The target is a nucleotidyltransferase from Bacillales, possibly one domain of it, and the binder is a nanobody, each numbered straight along its chain.

Target sequence: MLLDEIEKDKDNILDIFDRYGASNVRIMGSVSKREETELSDIDFVVTLYKLPDGKSDLVRYMGLLKDLESYFKRNIDLADEEQICTMYRKALSEAYHLER

Starting nanobody: QVQLVESGGGLVQAGGSLRLSCAVSGRTFSIIGPGWFRQAPGKEREFVATIWGKLGFTLYADSVKGRFTISRDTAKNMVFLQMNSLKIEDTALYYCAVVTREISDDDDYYDYKYYWGQGTQVTVSS

In silico complex, binder last:
Amino acid sequence: MLLDEIEKDKDNILDIFDRYGASNVRIMGSVSKREETELSDIDFVVTLYKLPDGKSDLVRYMGLLKDLESYFKRNIDLADEEQICTMYRKALSEAYHLER
Amino acid sequence: QVQLVESGGGLVQAGGSLRLSCAVSGRTFSIIGPGWFRQAPGKEREFVATIWGKLGFTLYADSVKGRFTISRDTAKNMVFLQMNSLKIEDTALYYCAVVTREISDDDDYYDYKYYWGQGTQVTVSS
């Protein structure tokens, strides 16, 4: 399943997040439950280091998203834990933690 | 291939409120990250707010945090911007925008493209 492939290559994957100052990487959704198909998104939730001007946050978010899409060749859903909808916070407590 | 129609702009006194709406139609299945931008005369277009992905990740420009709220109705392909405590410096032409993802042949997996509405004018008077 995709989680096993991710764990095998996790140092390279976490390096992508590190380039953008994103930490505390978690996987949610079907991938975290080992229920994904070849068409499933990968749902990532992270802690992003915040910059004061807001514009840098959007550019950083888009850059990280594009690099993950290029790496995985899949649709990526990416969110900052502080900015996700409240209704997903309980599901976040059940997320798969990707750690070195 | 994507069409956006804004509404809800107008003239309002400082401290007042307006609610902008954006109807999105056309090929909506590849759309990610609807948002709002604005452009004042003589200035560059600036980001206001976005609501991204199925998780509903929201991001706001610092200048509007706590005063503006982005929301959406995905069943109706509608995006909204509730603007409270309006200031004279909020005067601008407000654009709805969406981003589409298209398969790319180069190093990027997707090419991203923005589609823009015609804009709705918001004018805040003292």

Every structure here is computed rather than measured, and the binding effects, plausible as they may be, are predictions only.

## Variant 1: L55P

L55P: a worse binder, by prediction. Position 55 sits in CDR2, the nanobody's second binding loop, and in the starting design its leucine rests against A79 and Y88 of the target. With proline there, the model gives no placement I'd trust, so we can't list new contacts. My inference is that proline, rigid and short on greasy surface, fills that spot less well than leucine. The mutation is dropped, and the starting design remains the baseline.

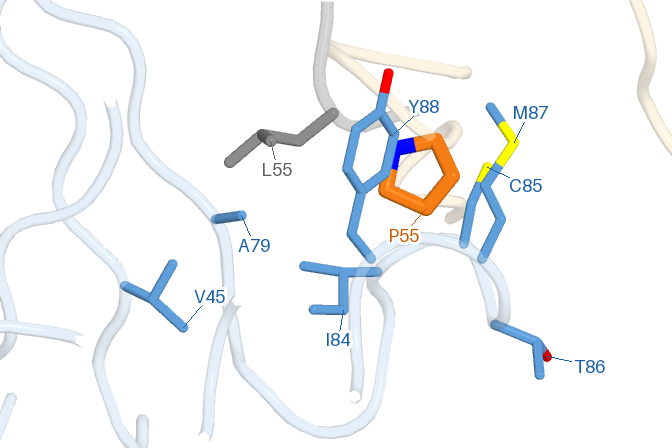
L55P laid onto the earlier design's pose, with the old side chain in gray, the new one in orange and target residues including A79 and Y88 in blue. Here and below, any dashes link polar atoms that lie close in one sampled model; the discussion ignores those that don't recur across predictions.

## Variant 2: D108E

If I had to sum up D108E in a word, it'd be worse, as far as the prediction goes. We're now in CDR3, the third binding loop. The baseline's D108 lies along the target's K66 and forms a salt bridge with it, negative against positive. Glutamate carries the same charge, so charge alone can't account for the drop. It is one carbon longer, and perhaps that extra length doesn't suit the spot, but the variant's pose is too uncertain to check. D108 stays.

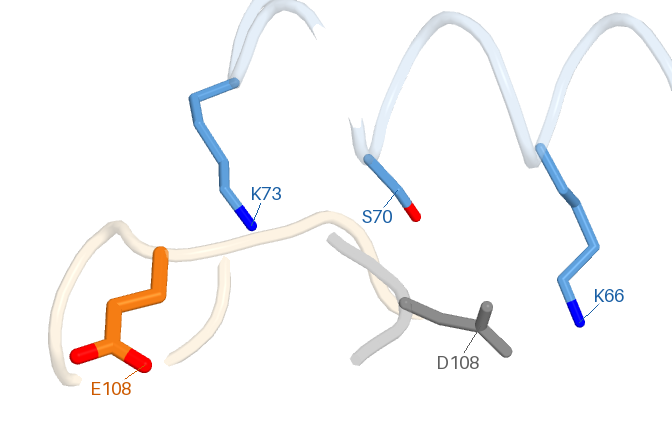
D108E laid onto the earlier design's pose, near target residues K66, S70 and K73.

## Variant 3: L55I

The interaction between the target and the L55I variant suffers, according to the model. This is the same CDR2 position as before, with leucine again touching the target's A79 and Y88. Isoleucine is just as greasy and about the same size, which makes this a useful comparison: hydrophobicity by itself doesn't settle position 55. What differs is the branching of the side chain, so shape probably matters here. The new pose isn't reliable enough to show how. The baseline keeps L55.

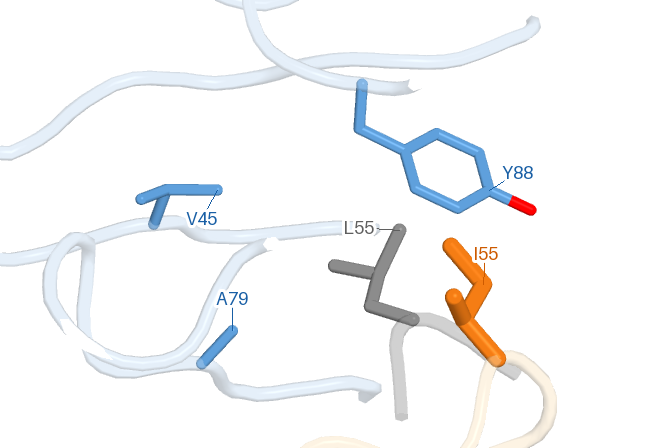
L55I in close-up, with target residues V45, A79 and Y88.

## Variant 4: L55R + Y109R

The L55R + Y109R variant's predicted affinity for the target decreases. Before the change, L55 in CDR2 covers A79 and Y88. Y109, in CDR3, lies against the target's E69, K73 and R74, its backbone hydrogen-bonds to S70, and its side chain hydrogen-bonds to the backbone of K73. Neither arginine gets a dependable position in the model. One likely problem is charge: R109 would bring a positive group up to K73 and R74, which are positive already. Since the two mutations arrive together, we can't say which does the harm. Neither is kept.

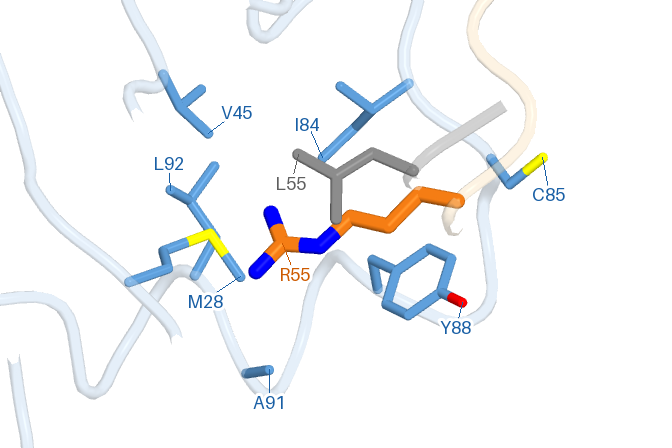
L55R, one of the two mutations, laid onto the earlier design's pose near target residues including M28, I84 and Y88.

## Variant 5: F57L + V99I + Y110R

It is F57L + V99I + Y110R that is being evaluated, and the resulting binder is predicted to be a far tighter binder of the target than the running best. In CDR2, F57 touches Y61, A79, D80 and Q83; the smaller L57 keeps only Y61 and D80. In CDR3, V99 has no lasting contact, while I99 reaches M62. Also in CDR3, Y110 gives up its contacts with E69 and N75, including a hydrogen bond to N75, and R110 forms a salt bridge with E69 instead.

Elsewhere, the binder's F37 now meets L58, and its L59 meets Y61. Pairing arginine with a glutamate is an attractive explanation, but three mutations came together and the credit can't be divided. All three carry forward into the new baseline.

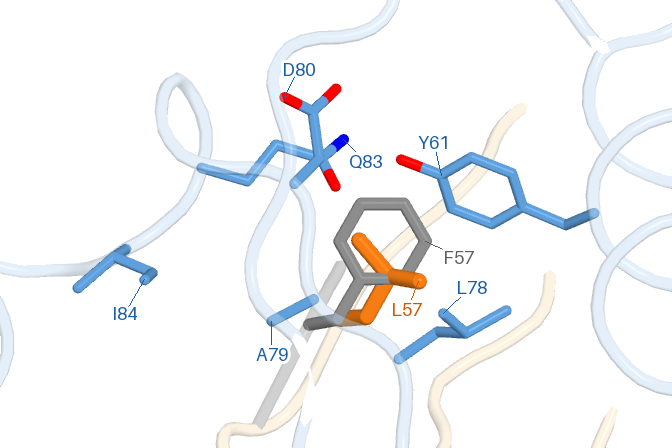
F57L, one of the three mutations, with target residues including Y61, A79, D80 and Q83.

## Variant 6: S30I + G53Y + T58V

S30I + G53Y + T58V: a far worse binder, the model predicts. S30, in CDR1, only grazes the target's N75. G53, in CDR2, comes just within reach of D77. T58, also in CDR2, makes a hydrogen bond from its backbone to Q83. None of the replacements can be placed with confidence. The glycine-to-tyrosine swap is the biggest jump in size, so crowding near D77 is a fair suspicion, though this variant can't isolate it. The baseline is unchanged.

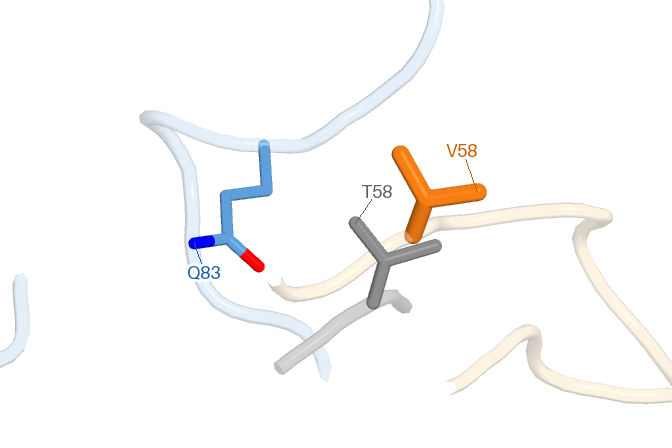
T58V, one of the three mutations, with target residue Q83.

## Variant 7: G53P

If I had to sum up G53P in a word, it'd be worse, and by a large predicted margin. Here position 53 is on its own. The baseline's glycine has only a fleeting contact with D77, so there's little direct interaction to lose. That points to the loop itself: glycine is the most flexible residue and proline the most rigid, and CDR2 may need that freedom to sit properly on the target. It's an inference, since the variant's pose is unclear. G53 stays.

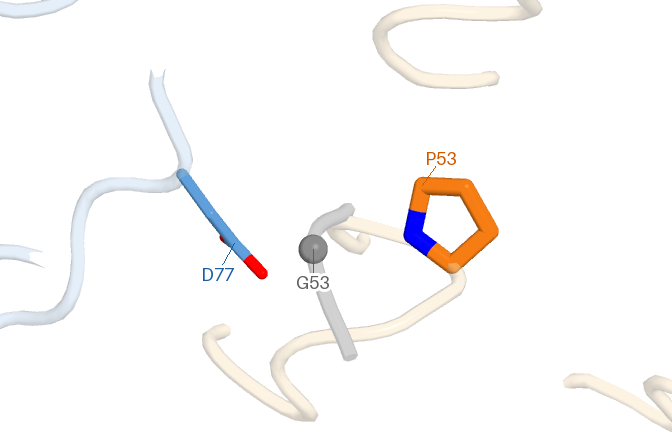
G53P laid onto the earlier design's pose, with target residue D77.

## Variant 8: I99N

The interaction between the target and the I99N variant suffers badly, in the model's estimate. I99 came in with the F57L + V99I + Y110R variant, and in the baseline this CDR3 side chain lies against the target's M62. Asparagine is polar, and methionine offers it little in return, so losing a greasy contact is the natural reading. The model doesn't settle on a position for N99. Because this is a single mutation, it does tell us about position 99 by itself. I99 stays.

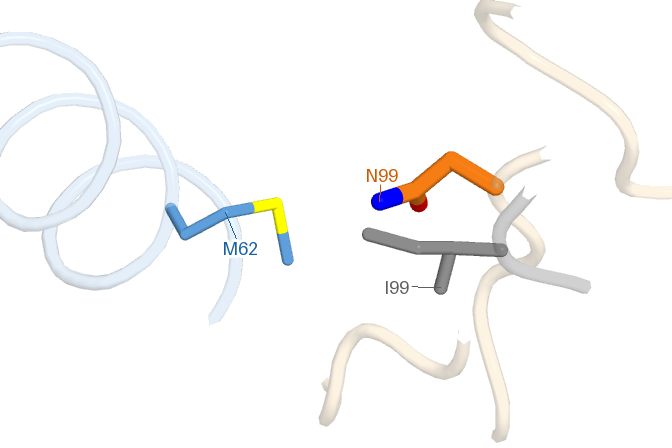
I99N laid onto the earlier design's pose, with target residue M62.

## Variant 9: K54L + L55T + L57N

The K54L + L55T + L57N variant's predicted affinity for the target decreases sharply. All three positions are in CDR2. K54 has a salt bridge to D43 and a backbone hydrogen bond to D77. L55 covers A79 and Y88, and L57 touches Y61 and D80. The mutations take a positive charge away from an aspartate and put polar side chains where greasy ones sat, which probably costs binding on both counts. With no trustworthy pose and three changes at once, we can't rank the losses. The baseline holds.

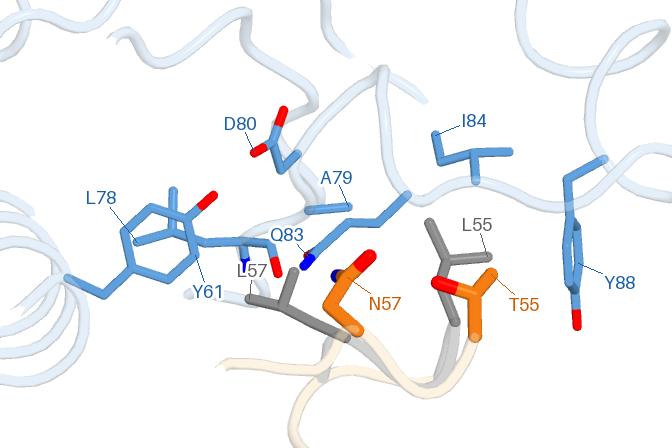
L55T and L57N, two of the three mutations, laid onto the earlier design's pose near target residues including Y61, A79, D80 and Y88.

## Variant 10: L55F

It is L55F that is being evaluated, and the resulting binder is predicted to be a tighter binder of the target than the running best. L55 touches A79 and Y88. F55 keeps both and adds M28, D43 and D77. Phenylalanine is larger and aromatic, so the simplest inference is that it covers more of this patch.

Two further contacts appear: the binder's T58 hydrogen-bonds to Q83 through its side chain, and its K65, in the framework, forms a salt bridge with D57. As the only mutation, L55F gets the credit, and it joins the baseline.

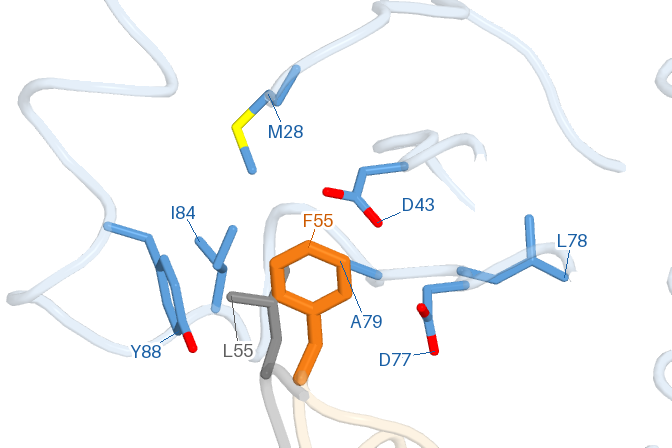
L55F with target residues including M28, D43, D77, A79 and Y88.

## Variant 11: D108G + R110K + Y112G

D108G + R110K + Y112G: a far worse binder, again by prediction. All three sit in CDR3. In the current baseline, D108 lies against the target's K73. R110 has a salt bridge to E69 and a hydrogen bond to N75. Y112 touches M62 and K66 and hydrogen-bonds to E69. Lysine keeps the positive charge at 110, but the two glycines erase whole side chains, and that loss of contact surface is the likelier trouble. No single mutation can be blamed, and the pose is unclear. The baseline keeps all three original residues.

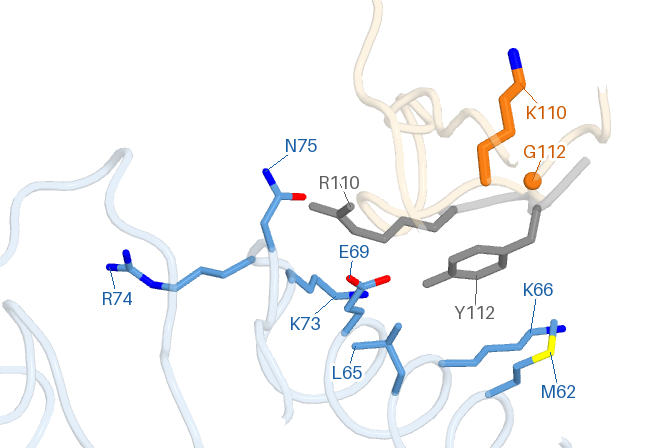
R110K and Y112G, two of the three mutations, with target residues including M62, K66, E69 and N75.

## Variant 12: W52N + T58R

If I had to sum up W52N + T58R in a word, it'd be better, at least as predicted. Both are in CDR2. W52 spreads over L58, Y61 and M62, whereas N52 keeps only Y61. At position 58, the backbone hydrogen bond to Q83 survives, but the one from threonine's side chain goes, and arginine's side chain gains no listed contact.

On the binder's side, L57 picks up L78 and A79, and Y109 picks up S70, while R110 loses its packing against E69. Perhaps the smaller residue at 52 lets its neighbors settle closer. The two mutations can't be separated here, and both move into the baseline.

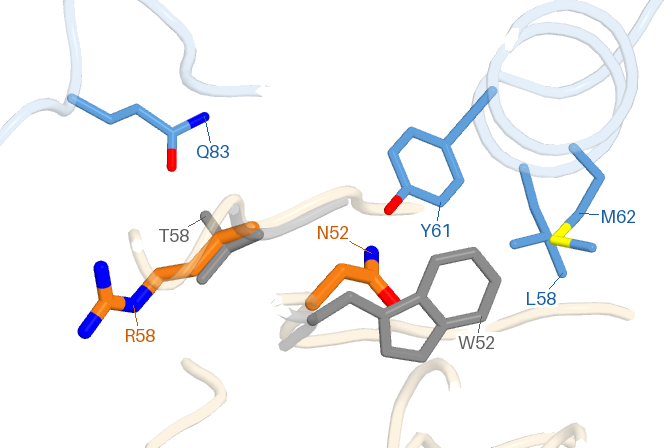
W52N and T58R with target residues L58, Y61, M62 and Q83.

## Variant 13: I32V + G56T + Y112W

The interaction between the target and the I32V + G56T + Y112W variant suffers heavily, on the model's reckoning. I32, in CDR1, rests on the target's M62 and L65. G56, in CDR2, has a marginal contact with Q83. Y112, in CDR3, meets M62 and K66 and hydrogen-bonds to E69. Valine is smaller than isoleucine, while threonine and tryptophan are both bulkier than what they replace, so a poorer fit is plausible. Which change matters most stays open, as no new position is reliable. None is carried forward.

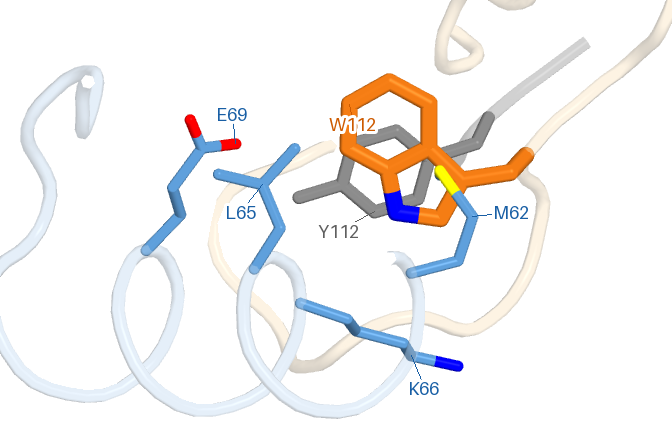
Y112W, one of the three mutations, laid onto the earlier design's pose near target residues M62, L65, K66 and E69.

## Variant 14: N52Y

The N52Y variant's predicted affinity for the target decreases. This one is instructive, because the pose is clear and the mutated residue gains contacts: N52 touches only Y61, while Y52 touches L58, Y61 and M62. But look at the rest of the binder. I32 lets go of M62, K54 loses its backbone hydrogen bond to D77, and L57 loses L78. A likely reading is that the bulky tyrosine's gains don't repay those losses. So more contact at one position needn't mean a better predicted binder. N52 stays.

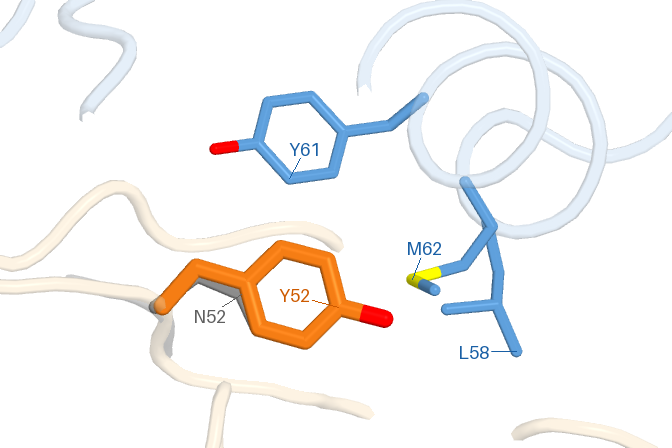
N52Y with target residues L58, Y61 and M62.

## Variant 15: D106E + D108L

It is D106E + D108L that is being evaluated, and the resulting binder is predicted to be a looser binder of the target than the running best. Both are in CDR3. Position 106 has no lasting contact before or after. D108 sits at the edge of reach of K66 and S70, and L108 is similarly marginal near K73. Y109 loses its contact with S70. Leucine removes a negative charge close to lysines, which may contribute, but the contacts change too little to explain the result fully. The baseline keeps both aspartates.

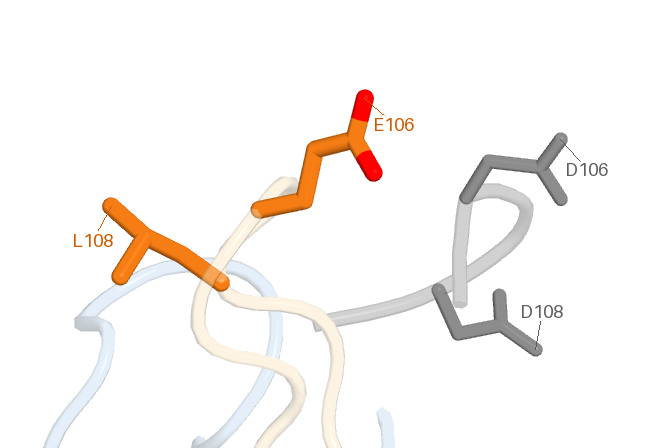
D106E and D108L, with the old binder laid onto the new pose and no target residue close enough to be drawn.

## Variant 16: F29D + T100D + D107T

F29D + T100D + D107T: a far worse binder, if the prediction holds. F29 is in CDR1, and T100 and D107 are in CDR3. None has a steady contact with the target in the baseline, so the contacts don't explain the size of this drop. The effect could be indirect, through the binder's own loops, but nothing here shows that. The new side chains can't be placed reliably either. The baseline stays as it is.

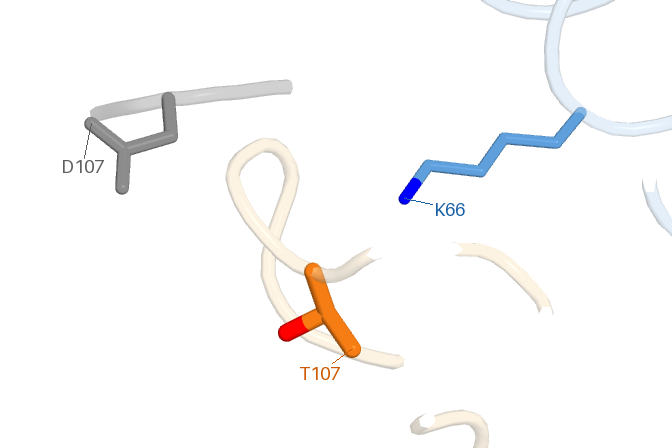
D107T, one of the three mutations, laid onto the earlier design's pose near target residue K66.

## Variant 17: L59D

If I had to sum up L59D in a word, it'd be worse, with a large predicted drop. L59, toward the end of CDR2, lies against the target's D57, L58 and Y61. Aspartate swaps a greasy side chain for a negative one right beside D57, which is negative too. Repulsion plus the lost hydrophobic contact is a reasonable inference, though the variant has no clear pose. L59 stays.

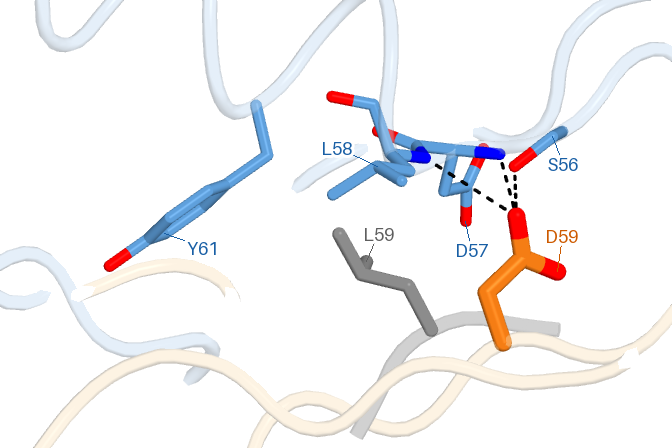
L59D with target residues S56, D57, L58 and Y61.

## Where the design ends up

The best design is the W52N + T58R variant, which also carries F57L, V99I, Y110R and L55F. It is predicted to bind far better than the starting nanobody.

Final nanobody: QVQLVESGGGLVQAGGSLRLSCAVSGRTFSIIGPGWFRQAPGKEREFVATINGKFGLRLYADSVKGRFTISRDTAKNMVFLQMNSLKIEDTALYYCAVITREISDDDDYRDYKYYWGQGTQVTVSS

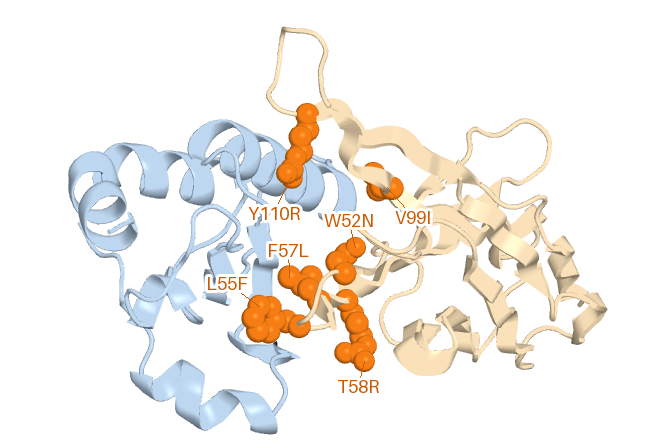
The whole final complex, with the target in pale blue, the binder in pale orange and the side chains that differ from the start as orange spheres.

## What this target wants from a binder

The predictions favor a CDR2 that is greasy where it meets the target's greasy patches. Position 55 has the clearest case: it wants a large aromatic, phenylalanine, against M28, A79 and Y88. Leucine is second best there, and isoleucine and proline fall behind it. Position 59 wants leucine beside L58 and Y61, and a negative charge there is best avoided. Leucine at 57 belongs to a favorable combination, but hasn't been tested alone.

Size needs care. Position 53 favors glycine over proline. At 52, the small, polar asparagine is preferred to tyrosine in the final setting, even though tyrosine touches more of the target.

Charge should be matched. K54 faces D43, and R101 and R110 both face E69. These pairings make sense, but K54 and R110 have been changed only in company, and R101 not at all. Aspartate is the favored residue at 108, near K66 and K73; glutamate does worse alone, so the charge isn't the whole story.

In CDR3, position 99 wants a greasy side chain against M62, and asparagine there is predicted to be costly. Tyrosines at 109 and 112 look useful for combining surface contact with hydrogen bonds, though every test of them came with other mutations.

Finally, judge the whole interface, not one residue. A new side chain can gain contacts while its neighbors lose theirs, and residues that never touch the target may still matter.